# Nanobody substitutions against a bacterial toxin

A loop glutamate, ringed by side chains from the starting nanobody, is the most distinctive residue of this site on a bacterial toxin. Beside it runs a largely hydrophobic strand, with a helix nearby.

Target sequence: MEFEWDPVKSAANYKKHGVSFTEALELFGDPERIEVVLSYQEERRFAVVGMVRGKHWTAIITYREGRTRIISVRRSHPKEERAYDENL

Starting nanobody (VHH): QVQLQESGGGLVQAGGSLRLSCTTSGFTFLIQRLSWFRQAPGEEREFVGRIHIDTGYIRYADSVKGRFTISRDNAKNTFYLQMNSLKTEDTAVYYCAALETYAPHPYWGQGTQVTVSS

Folding the sequences together gives this model.
């Protein structure tokens, strides 16, 4: 899995949410992560919910030419946590 | 039209074994998770185990770990729950639930009854 992102956005994400996109790569190593489609427009976005250091985090991503572009990473909302935990 | 059908339930003596099947059809995308749940009369639905299709990771509830095994047969679109060393407390209706890739919620089967007699 190849990743890309805007380094300025990664730094801003760290300031706002306490996680850089590099640290958020742990989320994509979670074998129990789930992926949900967010947008049906031309550039589709997805929410990936997984665990980072014992907590639920959600990465907003898009796929570009075989790469995963990380757009933002935040703590998961309660609905996303339940979807992850409820053993769907 | 999406369908999940459980089968293989029945009456078995404690210490015995059963194998449940969950046959899947009609999905637009691949399944990302398949889970087994059970519900005894008067109780809430309880997680039994789950397989993550992309990674092959399997998680079991502590109450069944070491006794139950989840497997799949891709050629038949079928998932299995092998239940060994059955106990009377395993008596329940067993359900499979499948989370389609990209979907926000799972599809559920109708359930199959398992009754373990002492």
């Amino acid at each position: 899995m190849e990743f890309e992102w805007d380094p300025v956005k990664s730094a801003a994400n760290y300031k706002k949410h306490g996680v850089s996109f590099t640290e958020a790569l742990e989320l994509f190593g979670d074998p129990e992560r789930i992926e949900v489609v967010l947008s049906y427009q031309e550039e589709r976005r997805f929410a990936v919910v997984g665990m980072v250091r014992g907590k639920h985090w959600t990465a907003i991503i898009t796929y570009r030419e075989g790469r995963t572009r990380i757009i933002s990473v935040r703590r998961s909302h309660p609905k996303e946590e339940r979807a992850y935990d409820e053993n769907l | 039209q999406v369908q999940l059908q459980e089968s293989g339930g029945g009456l078995v003596q404690a210490g015995g074994s059963l194998r449940l099947s969950c046959t899947t059809s009609g999905f637009t995308f691949l399944i990302q998770r398949l889970s087994w749940f059970r519900q005894a009369p008067g109780e809430e639905r309880e997680f039994v185990g789950r397989i993550h299709i992309d990674t092959g990771y399997i998680r079991y509830a502590d109450s069944v770990k070491g006794r139950f095994t989840i497997s799949r047969d891709n050629a038949k679109n079928t998932f299995y729950l092998q239940m060994n060393s059955l106990k009377t407390e395993d008596t329940a209706v067993y359900y499979c639930a499948a989370l389609e890739t990209y979907a926000p919620h799972p599809y559920w089967g109708q359930g199959t009854q398992v009754t373990v007699s002492s």

All structures and binding effects here are computed, not measured. Numbering is sequential along each chain, without an antibody scheme, and residues belong to the binder unless marked as the target's. Each variant is made from the best design so far, the incumbent.

1. Y102 in CDR3 forms backbone hydrogen bonds with target E35 and V37, and rests against both and target F46. What is the predicted effect of Y102->T on binding? Neutral. Threonine keeps only the V37 packing, and H52 loses its hydrogen bond to target E32. New contacts, from F29 to target Y40 and from R50 to target N87 and L88, may compensate. Tyrosine stays.

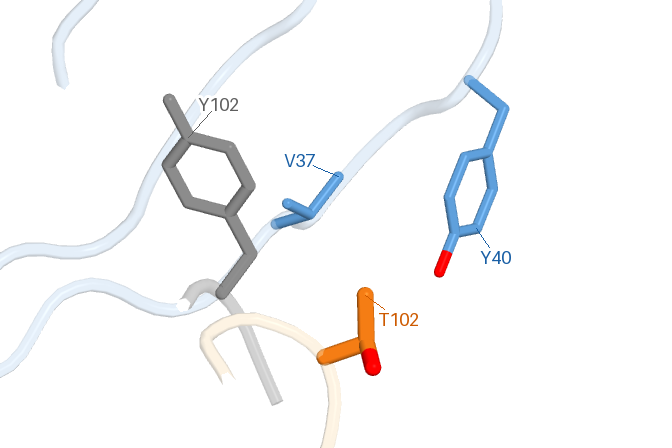
Y102->T near target V37 and Y40, with the old binder laid onto the new pose, the old side chain gray, the new orange and target residues blue. Here and below, any dashes link polar atoms that lie close in one sampled model; the text counts only contacts that most of the models share.

2. Y102->F removes just the hydroxyl from that tyrosine on the target strand. What is the net effect on modelled binding? Essentially none, so the incumbent stands. Phenylalanine also retains only the packing against target V37, suggesting that tyrosine's other contacts add little.

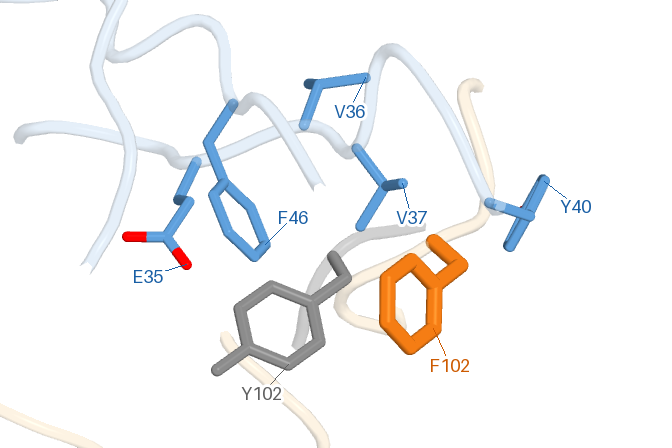
Y102->F with target E35, V36, V37, Y40 and F46.

3. Q32 in CDR1 hydrogen-bonds to the backbone of target E35. How does Q32->E affect the computed favourability of binding? It drops sharply, and glutamine is kept. The variant cannot be placed reliably on the target. Glutamate lacks the amide's hydrogen-bond donor and brings negative charge toward an acidic site, either of which could be responsible.

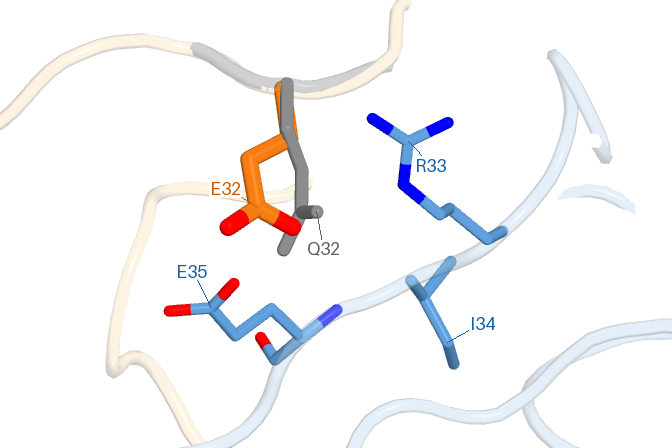
Q32->E laid onto the earlier design's pose, beside target R33, I34 and E35.

4. S35 in CDR1 has no consistent target contact. How is S35->W expected to fare against the incumbent? Far worse, so serine remains. No dependable binding arrangement emerges, possibly because the bulky indole cannot fit beside the target's C-terminal loop.

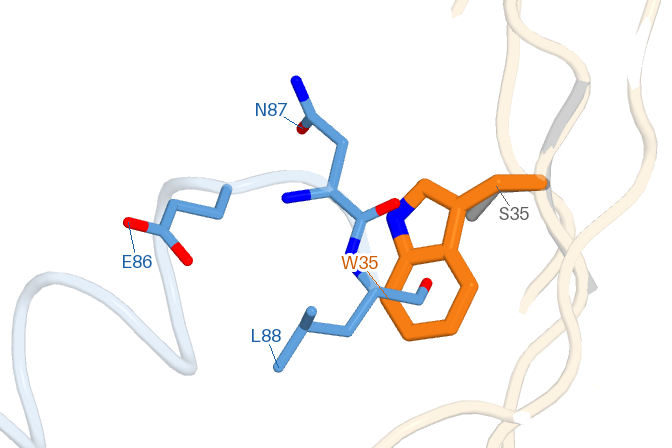
S35->W laid onto the earlier design's pose, beside target E86, N87 and L88.

5. P104 in CDR3 only grazes target V36. If the binder carried P104->F, would predicted binding get stronger? Yes, much stronger, and this variant becomes the incumbent. The ring settles against target V36, K79, E80 and A83, probably burying nonpolar surface between strand and helix. Elsewhere, R50 gains a salt bridge to target E86, while H52 loses its hydrogen bond to target E32.

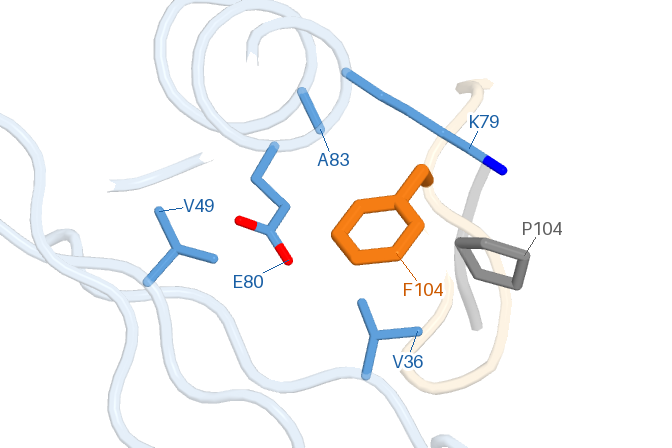
P104->F among target V36, V49, K79, E80 and A83.

6. R50 in CDR2 now forms salt bridges with target E32 and E86. What is the modelled effect of R50->K? Negative, so arginine stays. Lysine keeps the E32 bridge but trades E86 for packing against target N87, and binder R33 loses its bonds to the backbone of target E32 and Y84. Other contacts form, but arginine's broad charged head seems better suited to spanning the glutamates.

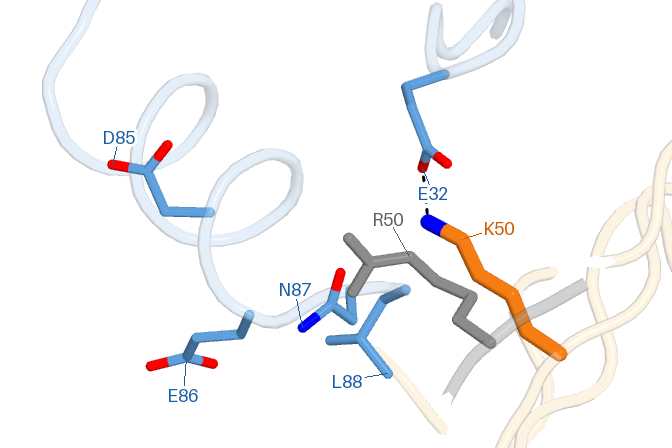
R50->K with target E32, E86 and N87.

7. H105 in CDR3 makes no lasting contact with the target. What net change in binding is computed for H105->A? None to speak of, and histidine is retained. Alanine likewise finds no partner, and although binder R33 gains packing against target E86, position 105 appears to contribute little.

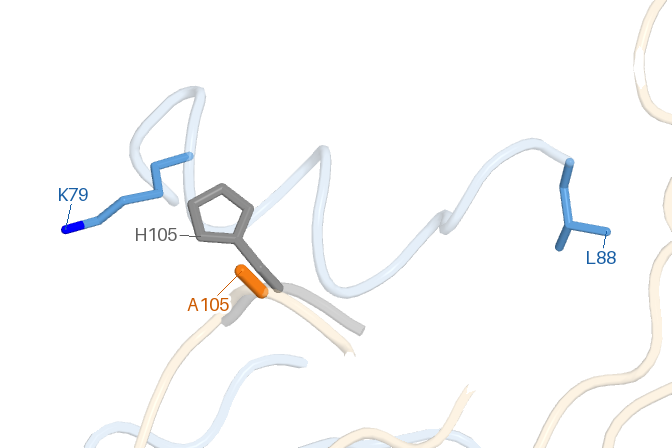
H105->A with target K79 and L88.

8. In the incumbent, S35 hydrogen-bonds to target E86. What does S35->I do to the predicted favourability of binding? It goes down, and the substitution is dropped. Isoleucine touches E86 but cannot hydrogen-bond to its carboxylate. Together with the tryptophan result, this suggests a position suited to a small polar side chain.

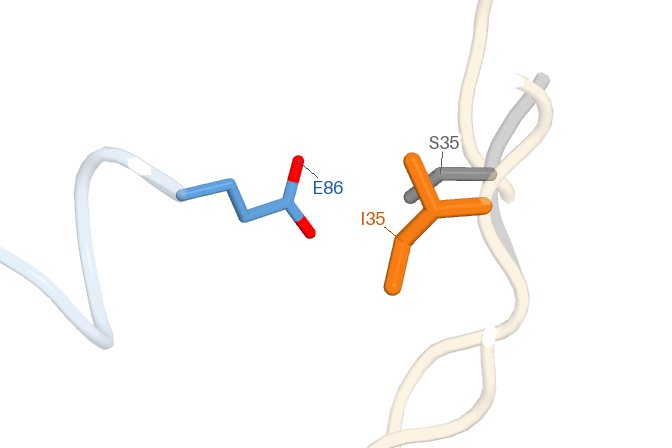
S35->I beside target E86.

9. Binder R33 in CDR1 bonds to the backbone of target E32 and Y84 and lies against target I34 and Y84. How does R33->N fare in the predictions? Worse, leaving the incumbent in place. Asparagine merely brushes I34, and the bond from S35 to target E86 disappears. The shorter side chain probably cannot reach the backbone groups that arginine engages.

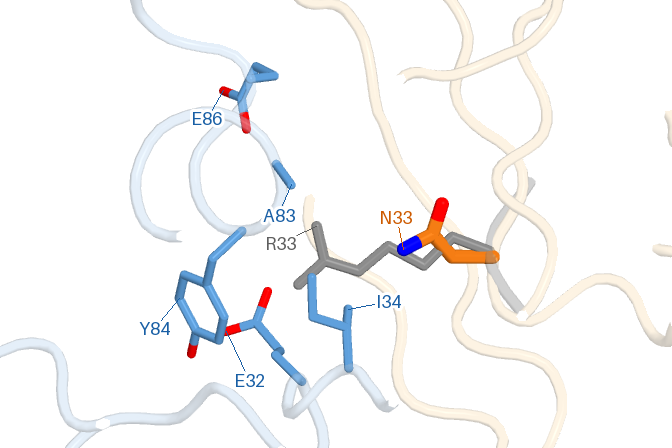
Binder R33->N with target E32, I34, Y84 and E86.

10. D54 in CDR2 makes only glancing contact with target R33. Would D54->R strengthen modelled binding? Yes, and it is carried forward alongside F104. The new arginine forms a salt bridge with target E35. That pairing apparently outweighs both the nearby positive charge of target R33 and binder R33's loss of a backbone bond to target E32 and packing against target Y84.

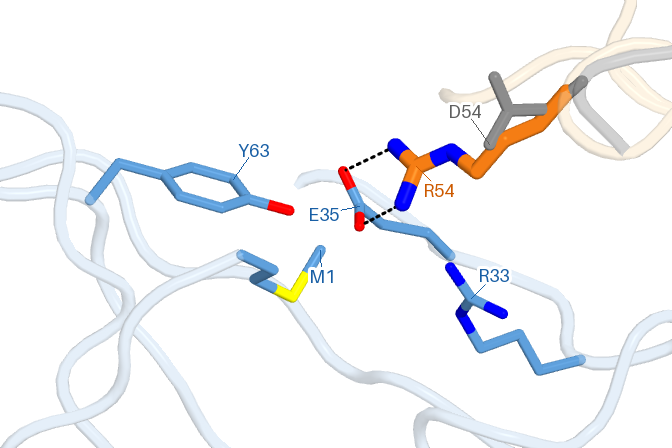
D54->R with target M1, R33, E35 and Y63.

11. A103 in CDR3 lightly touches target V36. What is the expected effect of A103->S? Neutral, so alanine stays. Serine makes the same faint contact, and its hydroxyl seems to find nothing useful to bond with.

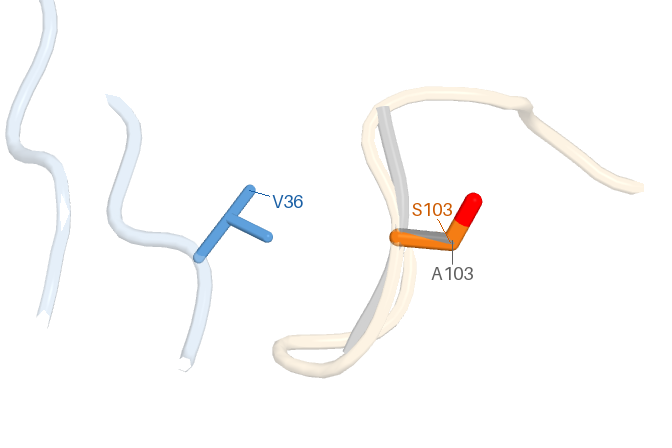
A103->S beside target V36.

12. F104 sits against target I34, V36, E80 and A83. What is the net computed effect of F104->N? A large loss in binding, so phenylalanine is kept. Asparagine only skims target K79, while T101 loses its backbone bond with target V37 and F37 its packing against target E86. Like proline, a small amide presumably cannot fill this nonpolar patch.

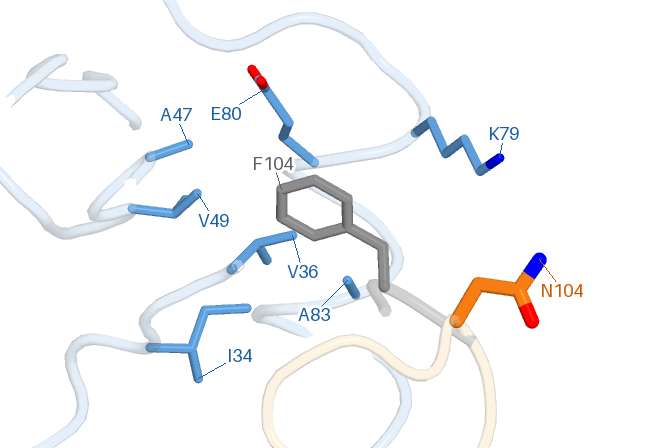
F104->N among target I34, V36, K79, E80 and A83.

13. By now Y102 only brushes target V36 and V37. How is the predicted favourability of binding affected by Y102->S? It goes up, and S102 joins F104 and R54 in the incumbent. Serine makes marginal contact with target V36, V37 and Y40, which does not explain the gain. Threonine and phenylalanine were neutral here in an earlier background, so the benefit may depend on the surrounding loop.

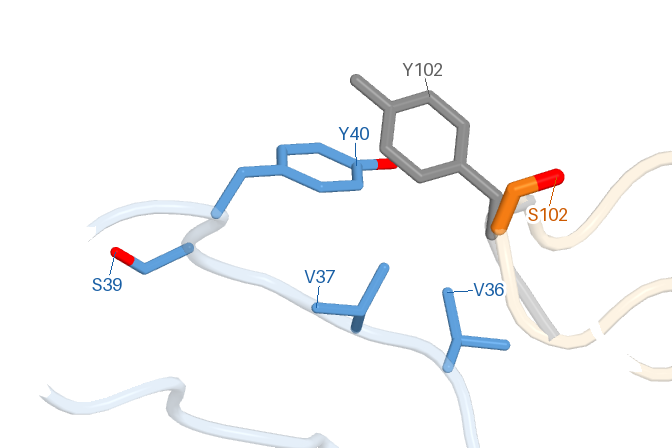
Y102->S with target V36, V37, S39 and Y40.

14. Q32 leans on target I34 and bonds to the backbone of target E35. How does Q32->N compare with the incumbent in modelled binding? About equally, and glutamine remains. Asparagine preserves both contacts, with some added packing elsewhere, including F29 against target V37. Given the glutamate result, a neutral amide seems to matter more than its length.

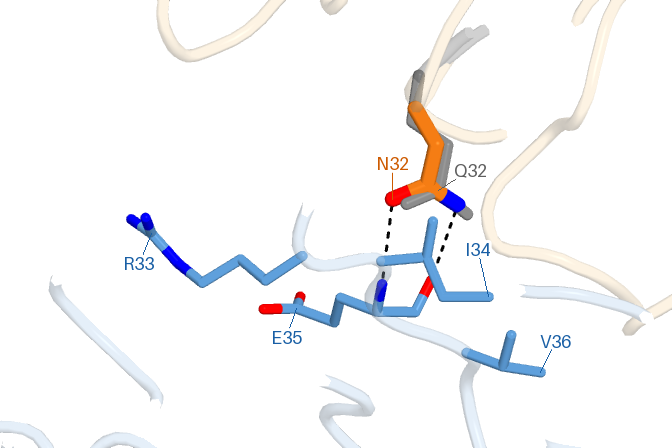
Q32->N with target R33, I34, E35 and V36.

15. H52 in CDR2 nestles against target E32 and bonds to its backbone. With H52->R, would binding be expected to strengthen? No, it would weaken greatly, so histidine stays. Arginine bonds instead to the backbone of target P31 and R33, close to the latter's positive charge. Binder R33 rearranges, R54 loses its bridge to target E35, and T55 loses its bond to target P31. Added length and charge probably disrupt the fit of CDR2.

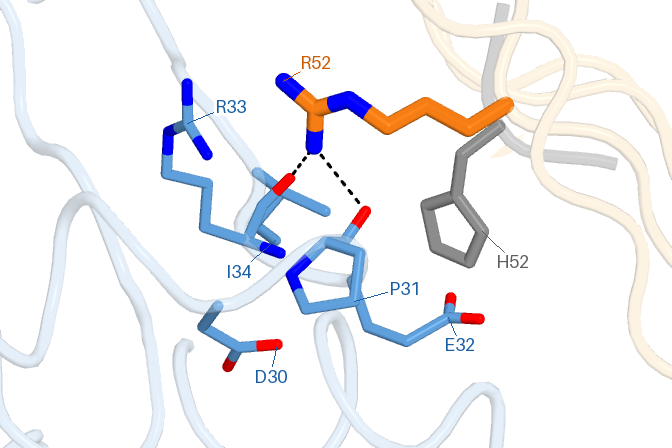
H52->R with target P31, E32 and R33.

16. H52->K replaces the same histidine at target E32 with a flexible amine-tipped chain. What is the predicted effect on binding? Strongly negative, and the incumbent holds. Lysine scarcely reaches target P31 and R33, and the R54 bridge and T55 bond are again lost. Both results suggest that a neighbouring glutamate is not enough to make a long cation fit.

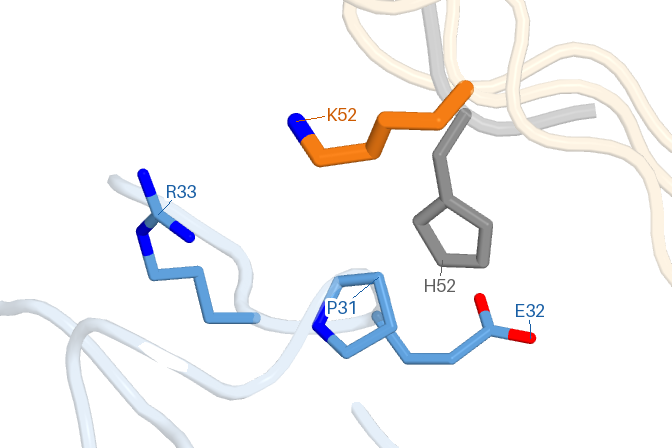
H52->K with target P31, E32 and R33.

The best design overall is D54->R/Y102->S/P104->F, predicted to bind far better than the start, with a confidently modelled interface.

Its sequence: QVQLQESGGGLVQAGGSLRLSCTTSGFTFLIQRLSWFRQAPGEEREFVGRIHIRTGYIRYADSVKGRFTISRDNAKNTFYLQMNSLKTEDTAVYYCAALETSAFHPYWGQGTQVTVSS

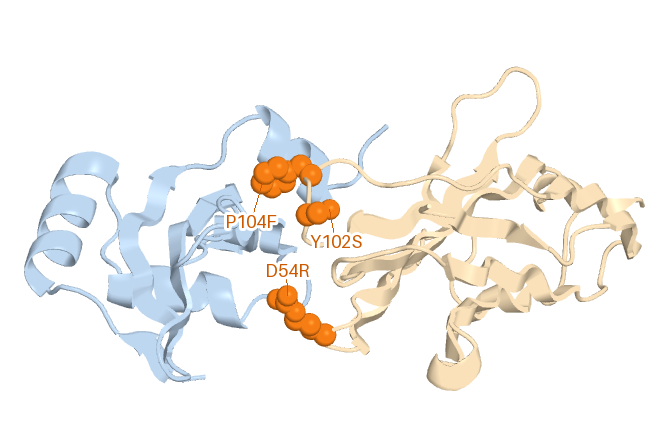
The final complex, with the target pale blue, the binder pale orange and the side chains that differ from the start as orange spheres.

For this target, the predictions favor a large hydrophobic ring at binder position 104, lodged between target I34 and V36 on the strand and K79, E80 and A83 on the helix. Along the strand, they favor a neutral amide at 32, with T101 pairing backbone to backbone with target V37. Serine suits 102 in the final background, while 103 and 105 tolerate the substitutions tried.

Around the target's glutamates, they favor well-placed arginines: R54 for target E35, R33 for target E86 and the helix backbone, and arginine over lysine at 50. R59, never varied, pairs with target E32. A small hydroxyl at 35 and histidine at 52 complete this polar network. The predictions argue against an acid at 32, a short side chain at 33, bulk at 35, a long cation at 52, and proline or a small polar residue at 104.